The target was a PqqA binding protein from Alphaproteobacteria, or possibly one domain of it: MITAQSQPALSRGVKLRFDQAREAWVLLAPERMFALDQPSTEILKLVDGERTVEAISDDLAARFNAPRDVILADVVTFLEDLRQKGAVRS

The starting binder was a nanobody (VHH) of 118 residues: QVQLVETGGGLVQPGGSLKLSCAASGSISSIYQQGWYRQAPGKQRELVATMLASGYTYSEDSVKGRFTISRDNAKNTVYLQMNSLKPEDTAVYYCNARKSRLSEDQYWGQGTQVTVSS

In silico complex, binder last:
């Protein structure tokens, strides 16, 4: 389960890239693809296996118009969903 | 099964302001995100600003400080306040809604024309 102290990473073989045909960022996994909105993209750009979820949320709070606690809850929820789908490890 | 209706477009001089509205109806209890895209003639559609249900907002760099997205929860309506308009802001503006971050169904309005001309 993803927590504020988790250090999430993309699962092996999972890549973040821009898909020009869709005009959207995508998360490419070996057997599936996830099209992303821009906030999700910015979260995933910070997922590196070293930053904690808390550190990711601190970085995003400096750039997005939302309270830090709101961002933290959103990041936890999003990354836990991706972990359950096999795209994120922690 | 979400219907989106945009209003507020029009012709405005450079430096002027417009406020766009996007009213959502239908199966709206599960809307995760509403926002605005625009498409100028001969160009690809681009994100302008978006708001998640959590209150999180994002705007493209070219419109930061000039455009503000806001929401009236009671009316399920998002607004785009556009100030200091430039000719390069001329485009059809589309409202978008998503029920999921991960590329499930998206819903689009029919668009409203914004023209900034001297």
């Amino acid at each position: 389960m993803i927590t504020a102290q988790s250090q999430p990473a993309l699962s092996r073989g999972v890549k973040l890239r821009f898909d020009q045909a869709r005009e959207a960022w995508v998360l490419l996994a070996p057997e599936r693809m996830f099209a992303l909105d821009q906030p999700s993209t910015e979260i995933l750009k910070l997922v590196d296996g070293e930053r904690t979820v808390e550190a990711i949320s601190d970085d995003l709070a400096a750039r997005f118009n939302a309270p830090r606690d709101v961002i933290l809850a959103d990041v936890v929820t999003f990354l836990e969903d991706l972990r359950q789908k096999g795209a994120v490890r922690s | 099964q979400v219907q989106l209706v945009e209003t507020g477009g029009g012709l405005v001089q450079p430096g002027g302001s417009l406020k766009l509205s996007c009213a959502a109806s239908g199966s709206i209890s599960s809307i995760y995100q509403q926002g605005w895209y625009r498409q100028a003639p001969g160009k690809q559609r681009e994100l302008v600003a978006t708001m998640l249900a959590s209150g999180y907002t994002y705007s493209e760099d070219s419109v930061k400080g000039r455009f503000t997205i806001s929401r009236d929860n009671a009316k399920n309506t998002v607004y785009l306040q556009m100030n200091s308009l430039k000719p390069e802001d001329t485009a059809v503006y589309y409202c978008n809604a998503r029920k999921s971050r991960l590329s499930e169904d998206q819903y689009w309005g029919q668009g409203t024309q914004v023209t900034v001309s001297s």

The site on the target combined helical residues, including Gln38, Pro39, Ser40, Val70, Asp74 and Phe78, with strand residues around Phe34 and loop residues such as Asp37 and Phe64. At the outset, the binder's CDR2 lay over Pro39 and Phe64, CDR1 touched Asp37, and CDR3 reached Phe34, Asp74 and Phe78. Numbering runs sequentially along each chain and follows no antibody scheme.

All structures and changes in binding described here were computed, and none was measured. Each candidate was compared with the parent sequence, the best design up to that point.

The first candidate, Ser54Asn in CDR2, looked like a wash for predicted binding. Serine had only grazed the target's Val70, and asparagine found no steady partner. Small gains elsewhere came with the loss of packing by the binder's Tyr56 on Pro39 and Ile71, and the parent sequence stood.

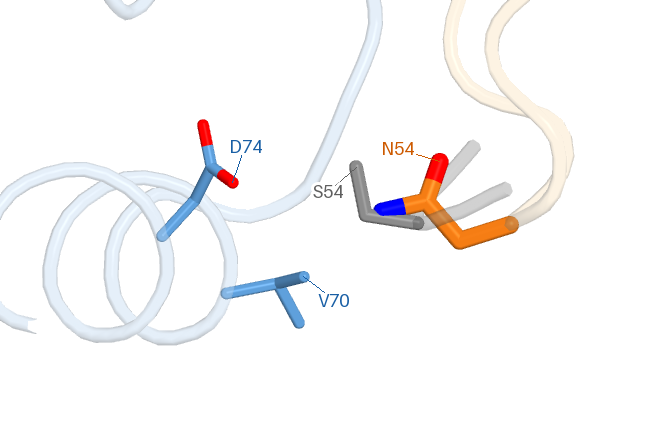
Ser54Asn is shown near the target's Val70 and Asp74, with the old side chain gray, the new one orange and target residues blue. The close-ups each come from a single predicted structure, whose polar contacts are dashed; the discussion ignores those that don't recur across predictions.

The variant combining Tyr56Met and Tyr58Trp in CDR2 was predicted to bind far more strongly. Methionine kept the tyrosine's contacts with the target's Phe64, Ala66, Ile71 and Asp74, giving up Pro39, while tryptophan took over the packing on Gln38 and Phe64. The binder's Leu102 also gained Phe78. Since the partners changed little, the benefit may have come from fit, with a flexible thioether and a broader ring settling against a largely nonpolar patch. Neither substitution could be credited alone, and both entered the parent sequence.

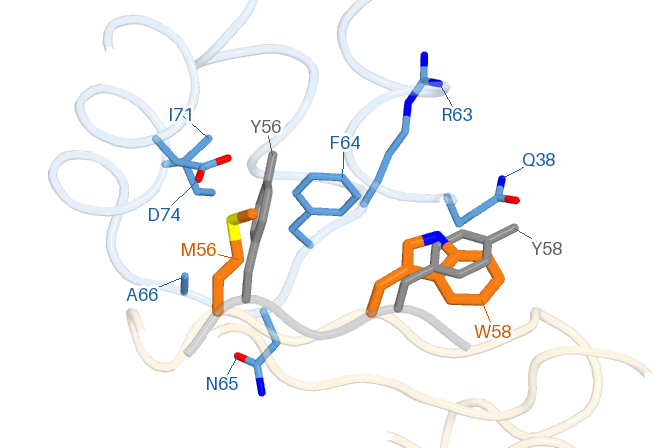
Tyr56Met and Tyr58Trp are shown with the target's Gln38, Phe64, Ala66, Ile71 and Asp74.

Under Leu52Gln, also in CDR2, the modelled affinity hardly moved. Leucine had packed on the target's Pro39, whereas glutamine only brushed Pro39 and Asp74. The amide had come near a possible polar partner without forming a steady bond, and the substitution was set aside.

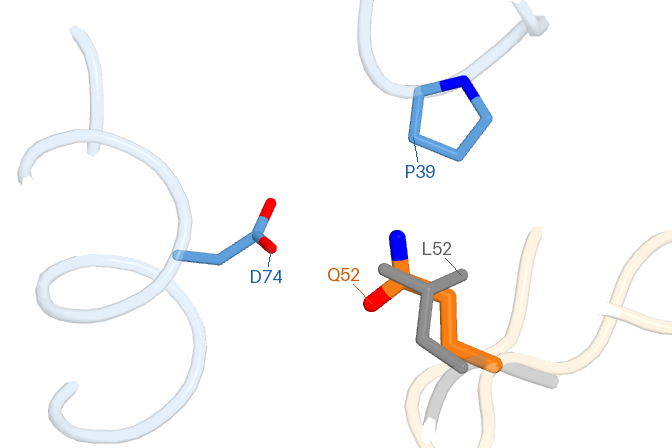
Leu52Gln is shown beside the target's Pro39 and Asp74.

Tyr32Phe in CDR1, together with Gly55Leu in CDR2, was expected to leave the binder less able to bind. Position 32 lost its light touch on the target's Asp37, and leucine at 55 made no more of Asn65 than glycine had. The binder's Leu47 and Arg98 slipped off Gln38 and Asp37, respectively, although Leu102 gained Leu82. Either the missing hydroxyl or the loss of glycine's backbone freedom could have been responsible, and neither substitution was kept.

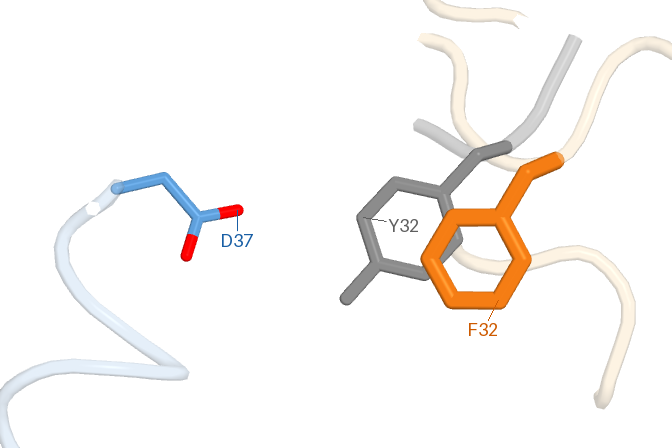
Tyr32Phe is shown beside the target's Asp37.

According to the structural model, Ser54Asn with Trp58His decreased binding greatly. No reliable pose emerged, so the new contacts could not be read. Asn54 had been tolerated in the starting design, which cast suspicion on histidine, a smaller and more polar ring than the tryptophan that had covered the target's Gln38 and Phe64. The parent sequence was retained.

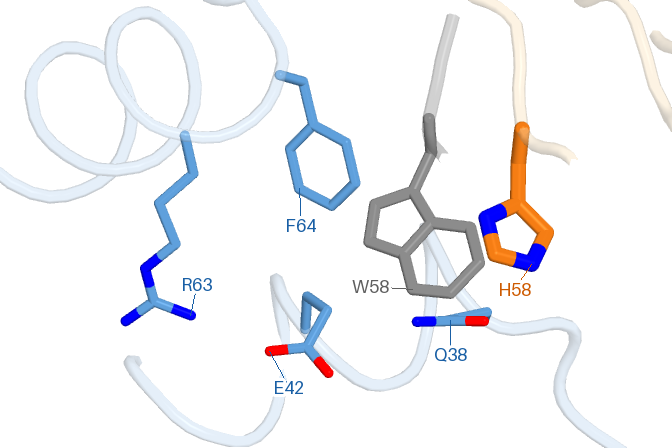
Trp58His is shown with the target's Gln38, Glu42, Arg63 and Phe64.

For this binder, pairing Leu52Gln with Ser54Asn was predicted to help binding. Gln52 now hydrogen-bonded to the target's Asp74, Asn54 packed on Val70, and the binder's Tyr32 settled against Asp37. Each substitution had been neutral by itself, although Asn54 had been tried alone only in the starting design. The two neighbours may have helped to position each other, allowing the glutamine amide to donate to the carboxylate. Both were carried forward.

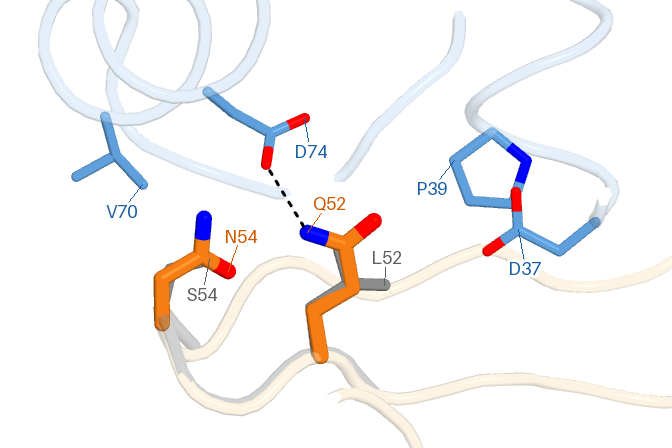
Leu52Gln and Ser54Asn are shown with the target's Asp37, Pro39, Val70 and Asp74.

The CDR3 candidate Arg98Tyr with Leu102Met looked like a long step backward in the predictions. Tyrosine did not keep the arginine's packing on the target's Asp37, while methionine held Phe34 and Phe78 and exchanged Lys85 for Leu82. The disturbance reached the other loops: the binder's Gln33 and Gln52 lost their hydrogen bonds to Asp37 and Asp74, and Asn54 left Val70. This suggested a shift in how the whole binder sat, and the pair was dropped.

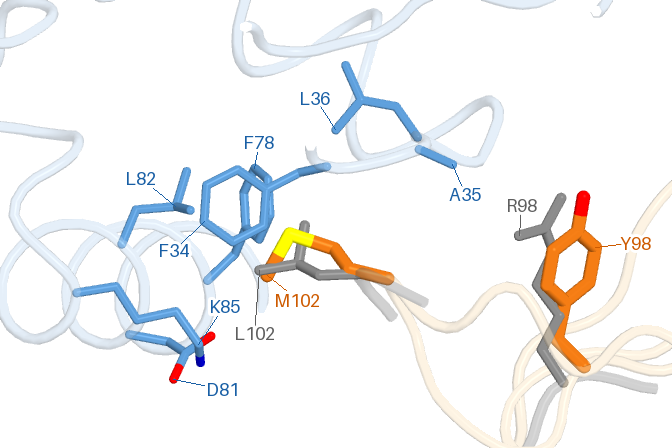
Leu102Met and Arg98Tyr are shown with target residues including Phe34, Phe78, Leu82 and Lys85.

The variant carrying Thr50Ala in CDR2 and Ser103Leu in CDR3 probably bound far less strongly, by the model's estimate. It could not be placed on the target with confidence. The original residues had made only glancing contact, Thr50 with the target's Pro39 and Ser103 with Ala35, so their contacts did not explain a loss of this size. Both stayed in the parent sequence.

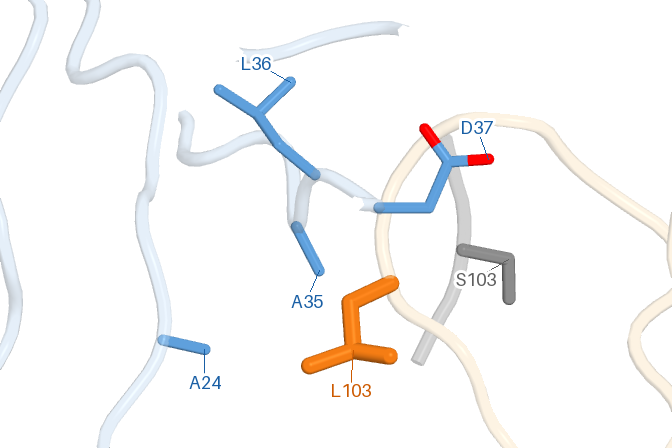
Ser103Leu is laid onto the parent's pose, near the target's Ala24, Ala35, Leu36 and Asp37.

Under Thr50Pro and Arg98Leu together, the computed affinity fell steeply, again without a dependable pose. Proline lacks a backbone NH and may have distorted the strand leading through CDR2, while leucine removed a positive charge beside the target's Asp37. The two effects could not be separated, and neither substitution was adopted.

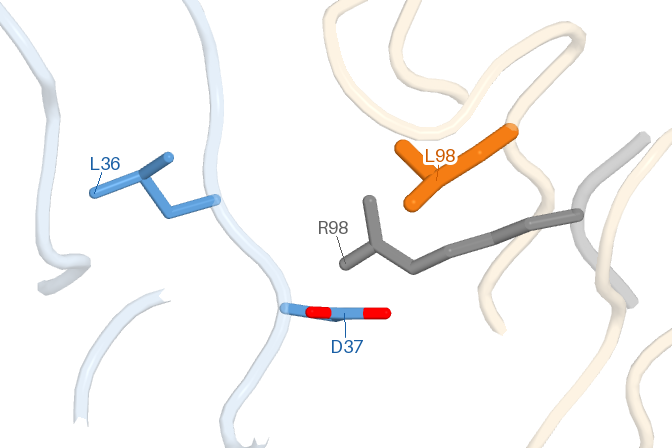
Arg98Leu is shown near the target's Leu36 and Asp37.

Ser100Glu in CDR3 was predicted to leave the binder better able to bind. Neither serine nor glutamate touched the target steadily. Nearby, however, the binder's Leu102 formed a backbone-to-backbone hydrogen bond with Ala35 while leaving Lys85, and its Glu104 packed on Met33. The effect was presumably indirect, through a loop conformation that lay better along the target's strand. Glu100 joined the parent sequence.

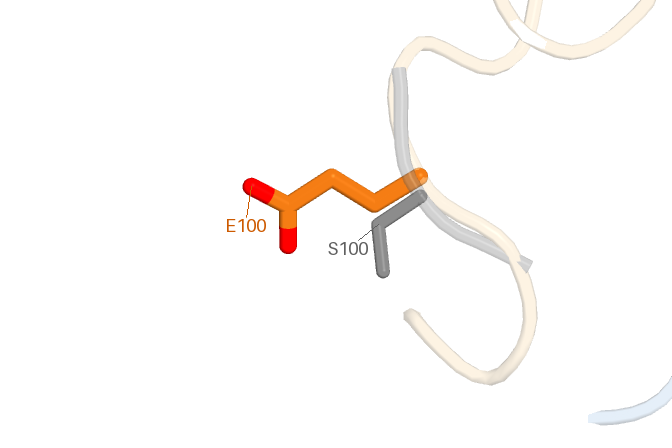
Ser100Glu is shown with no target residue close enough to be drawn.

According to the model, Leu102Tyr in CDR3 decreased binding. Tyrosine kept the leucine's packing on the target's Phe34, Phe78 and Leu82 and added a hydrogen bond to Asp81, but the backbone bond to Ala35 disappeared. Accommodating the longer, rigid side chain may have pushed the loop off the strand, at a cost the new bond did not repay. Leucine remained.

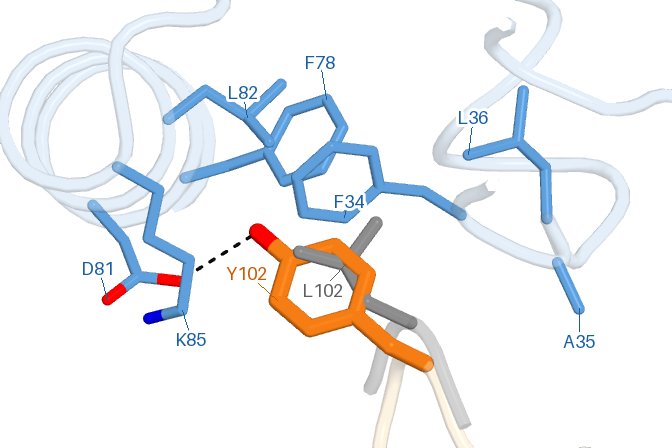
Leu102Tyr is shown with target residues including Phe34, Ala35, Phe78, Asp81 and Leu82.

Gln33Leu in CDR1 with Lys99Leu in CDR3 helped binding, as computed. Leu33 gave up the glutamine's hydrogen bond to the target's Asp37 but still packed on that residue and reached Pro39, whose ring suits an aliphatic partner. Position 99 had no steady contact before or after. The binder's Met56 gained Val70, while the Leu102 backbone bond and the Glu104 contact with Met33 were lost. Added nonpolar packing was a plausible cause, though a contribution from Leu99 could not be excluded. Both substitutions were kept.

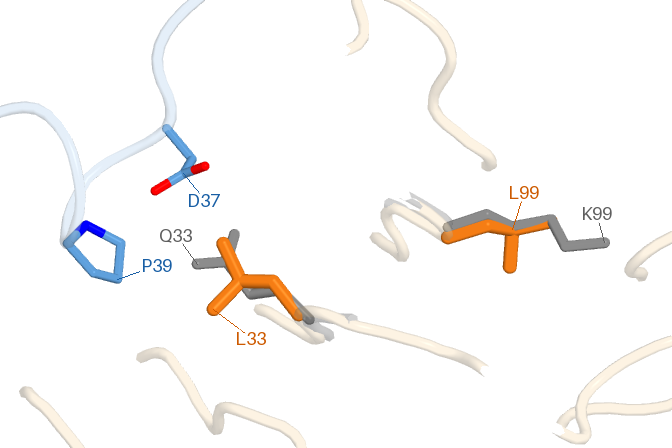
Gln33Leu and Lys99Leu are shown with the target's Asp37 and Pro39.

The Gln52Tyr and Arg98Gly mutant looked like a severe setback for predicted binding. Tyrosine still packed on the target's Pro39 but lost the hydrogen bond to Asp74, and glycine offered nothing to Asp37. The binder's Leu33 came away from both Asp37 and Pro39, and Met56 traded Val70 for Pro39. A new bond from framework Gln44 to the target's Glu23 evidently did not compensate for the loosened centre of the interface, and the parent sequence stood.

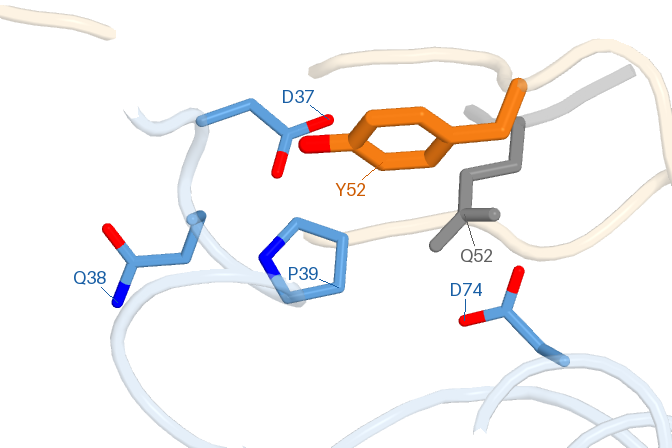
Gln52Tyr is shown with the target's Asp37, Gln38, Pro39 and Asp74.

The variant with Thr57Asn in CDR2 and Arg98Val in CDR3 was expected to bind about as strongly as its parent. Asn57 preserved the backbone-to-backbone bond with the target's Asn65, packed on that residue and added another hydrogen bond to its main chain. Valine lost the contact with Asp37, and the binder's Met56 left Val70. Gains and losses may have cancelled, or Arg98 may have mattered less than the earlier pairs implied. Neither substitution was taken forward.

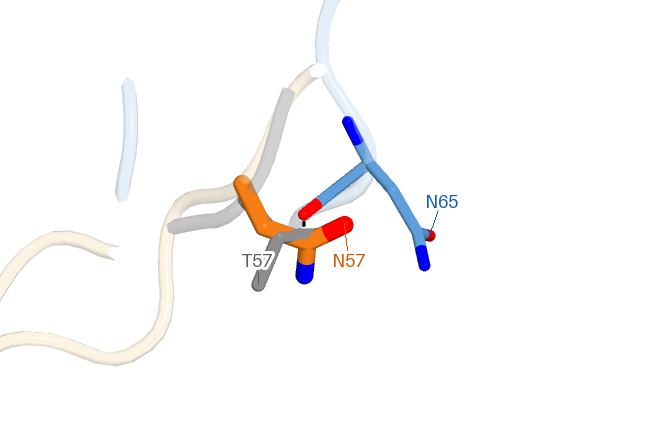
Thr57Asn is shown beside the target's Asn65.

Under Trp58Glu in CDR2, the predicted affinity moved downward. Glutamate hydrogen-bonded to the target's Gln38 and packed on Arg63 and Phe64, but it brought its negative charge close to Glu42, and the binder's Met56 lost Val70. Repulsion and the removal of a broad aromatic face probably outweighed the new bond, in keeping with the suspicion about histidine here. Tryptophan was retained.

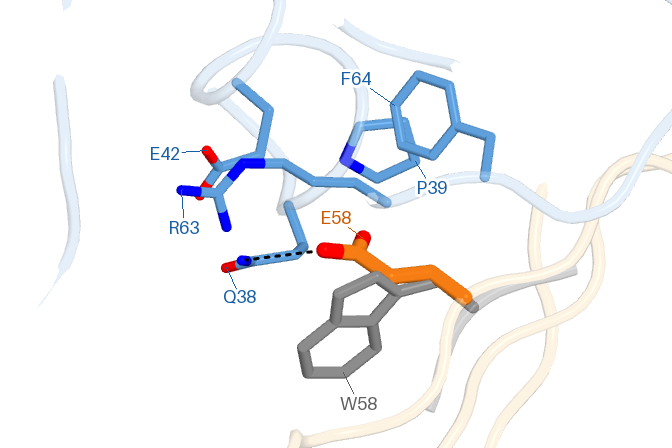
Trp58Glu is shown with the target's Gln38, Pro39, Glu42, Arg63 and Phe64.

Asn54Lys in CDR2 with Arg101Asp in CDR3 was predicted to leave the binder far less able to bind, and the model found no convincing pose. Arg101 had formed a salt bridge with the target's Asp74, hydrogen-bonded to Ser40 and packed on Phe78. Aspartate would have put a short, negative side chain near the acidic Asp37 and Asp74. That reversal was the likelier cause, but lysine might also have spoiled the packing on Val70. Both were discarded.

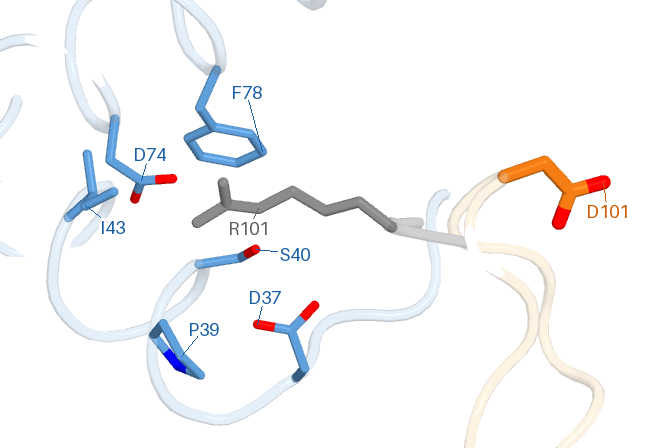
Arg101Asp is laid onto the parent's pose, among target residues including Asp37, Ser40, Asp74 and Phe78.

According to the structural model, Tyr32Phe with Arg101Lys decreased binding. Phenylalanine still packed on the target's Asp37 but lacked the hydroxyl that had hydrogen-bonded to it. Lysine kept Ser40 and Phe78 yet moved its salt bridge from Asp74 to Asp37, and the binder's Gln52 also lost its bond to Asp74. Preserving the positive charge had thus not preserved the polar network, perhaps because arginine's longer reach and forked head were needed. The share of each substitution was unresolved, and the parent sequence was unchanged.

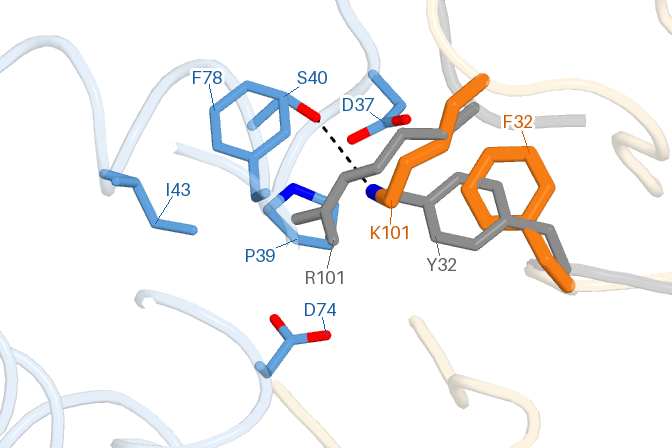
Arg101Lys and Tyr32Phe are shown with target residues including Asp37, Ser40, Asp74 and Phe78.

The best design overall carried Gln33Leu, Leu52Gln, Ser54Asn, Tyr56Met, Tyr58Trp, Lys99Leu and Ser100Glu. It had a confidently modelled interface and was predicted to bind far better than the starting nanobody.

Its sequence was: QVQLVETGGGLVQPGGSLKLSCAASGSISSIYLQGWYRQAPGKQRELVATMQANGMTWSEDSVKGRFTISRDNAKNTVYLQMNSLKPEDTAVYYCNARLERLSEDQYWGQGTQVTVSS

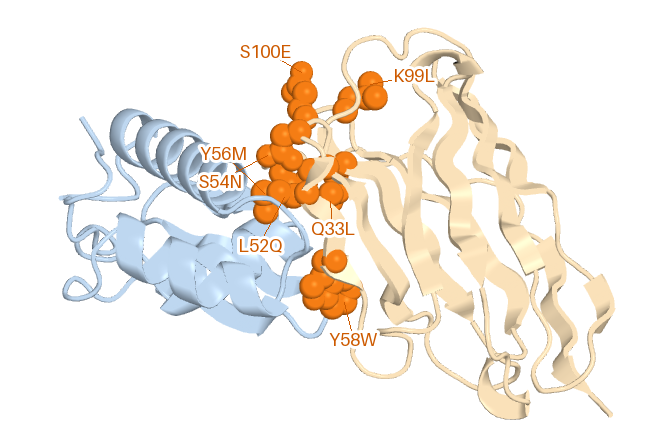
The whole final complex is shown with the target pale blue, the binder pale orange and the side chains that differ from the start as orange spheres.

On this target, the predictions favored nonpolar packing arranged around the acidic Asp37 and Asp74. For the binder, that meant a large aromatic at 58 over the target's Gln38 and Phe64, a flexible hydrophobic residue at 56 against Phe64, Ala66, Val70 and Ile71, and leucines at 33 by Pro39 and at 102 by Phe34 and Phe78. The target's Asp74 was best served by the binder's Arg101 and Gln52, the latter paired with Asn54, while Asp37 accepted a hydrogen bond from Tyr32. At the edges, the binder's Thr57 backbone met Asn65 and its Glu104 formed a salt bridge with Arg22. Glutamate at 100 was favored without touching the target at all.

The predictions disfavored an acid at 58, near the target's Glu42, and tyrosine at 102, even though each made a new hydrogen bond. With less certainty, because the substitutions came in pairs, they also argued against histidine at 58, removing the Tyr32 hydroxyl, or replacing Thr50 or Arg101. Arg98 was best changed with caution, since only the candidate with valine there held level.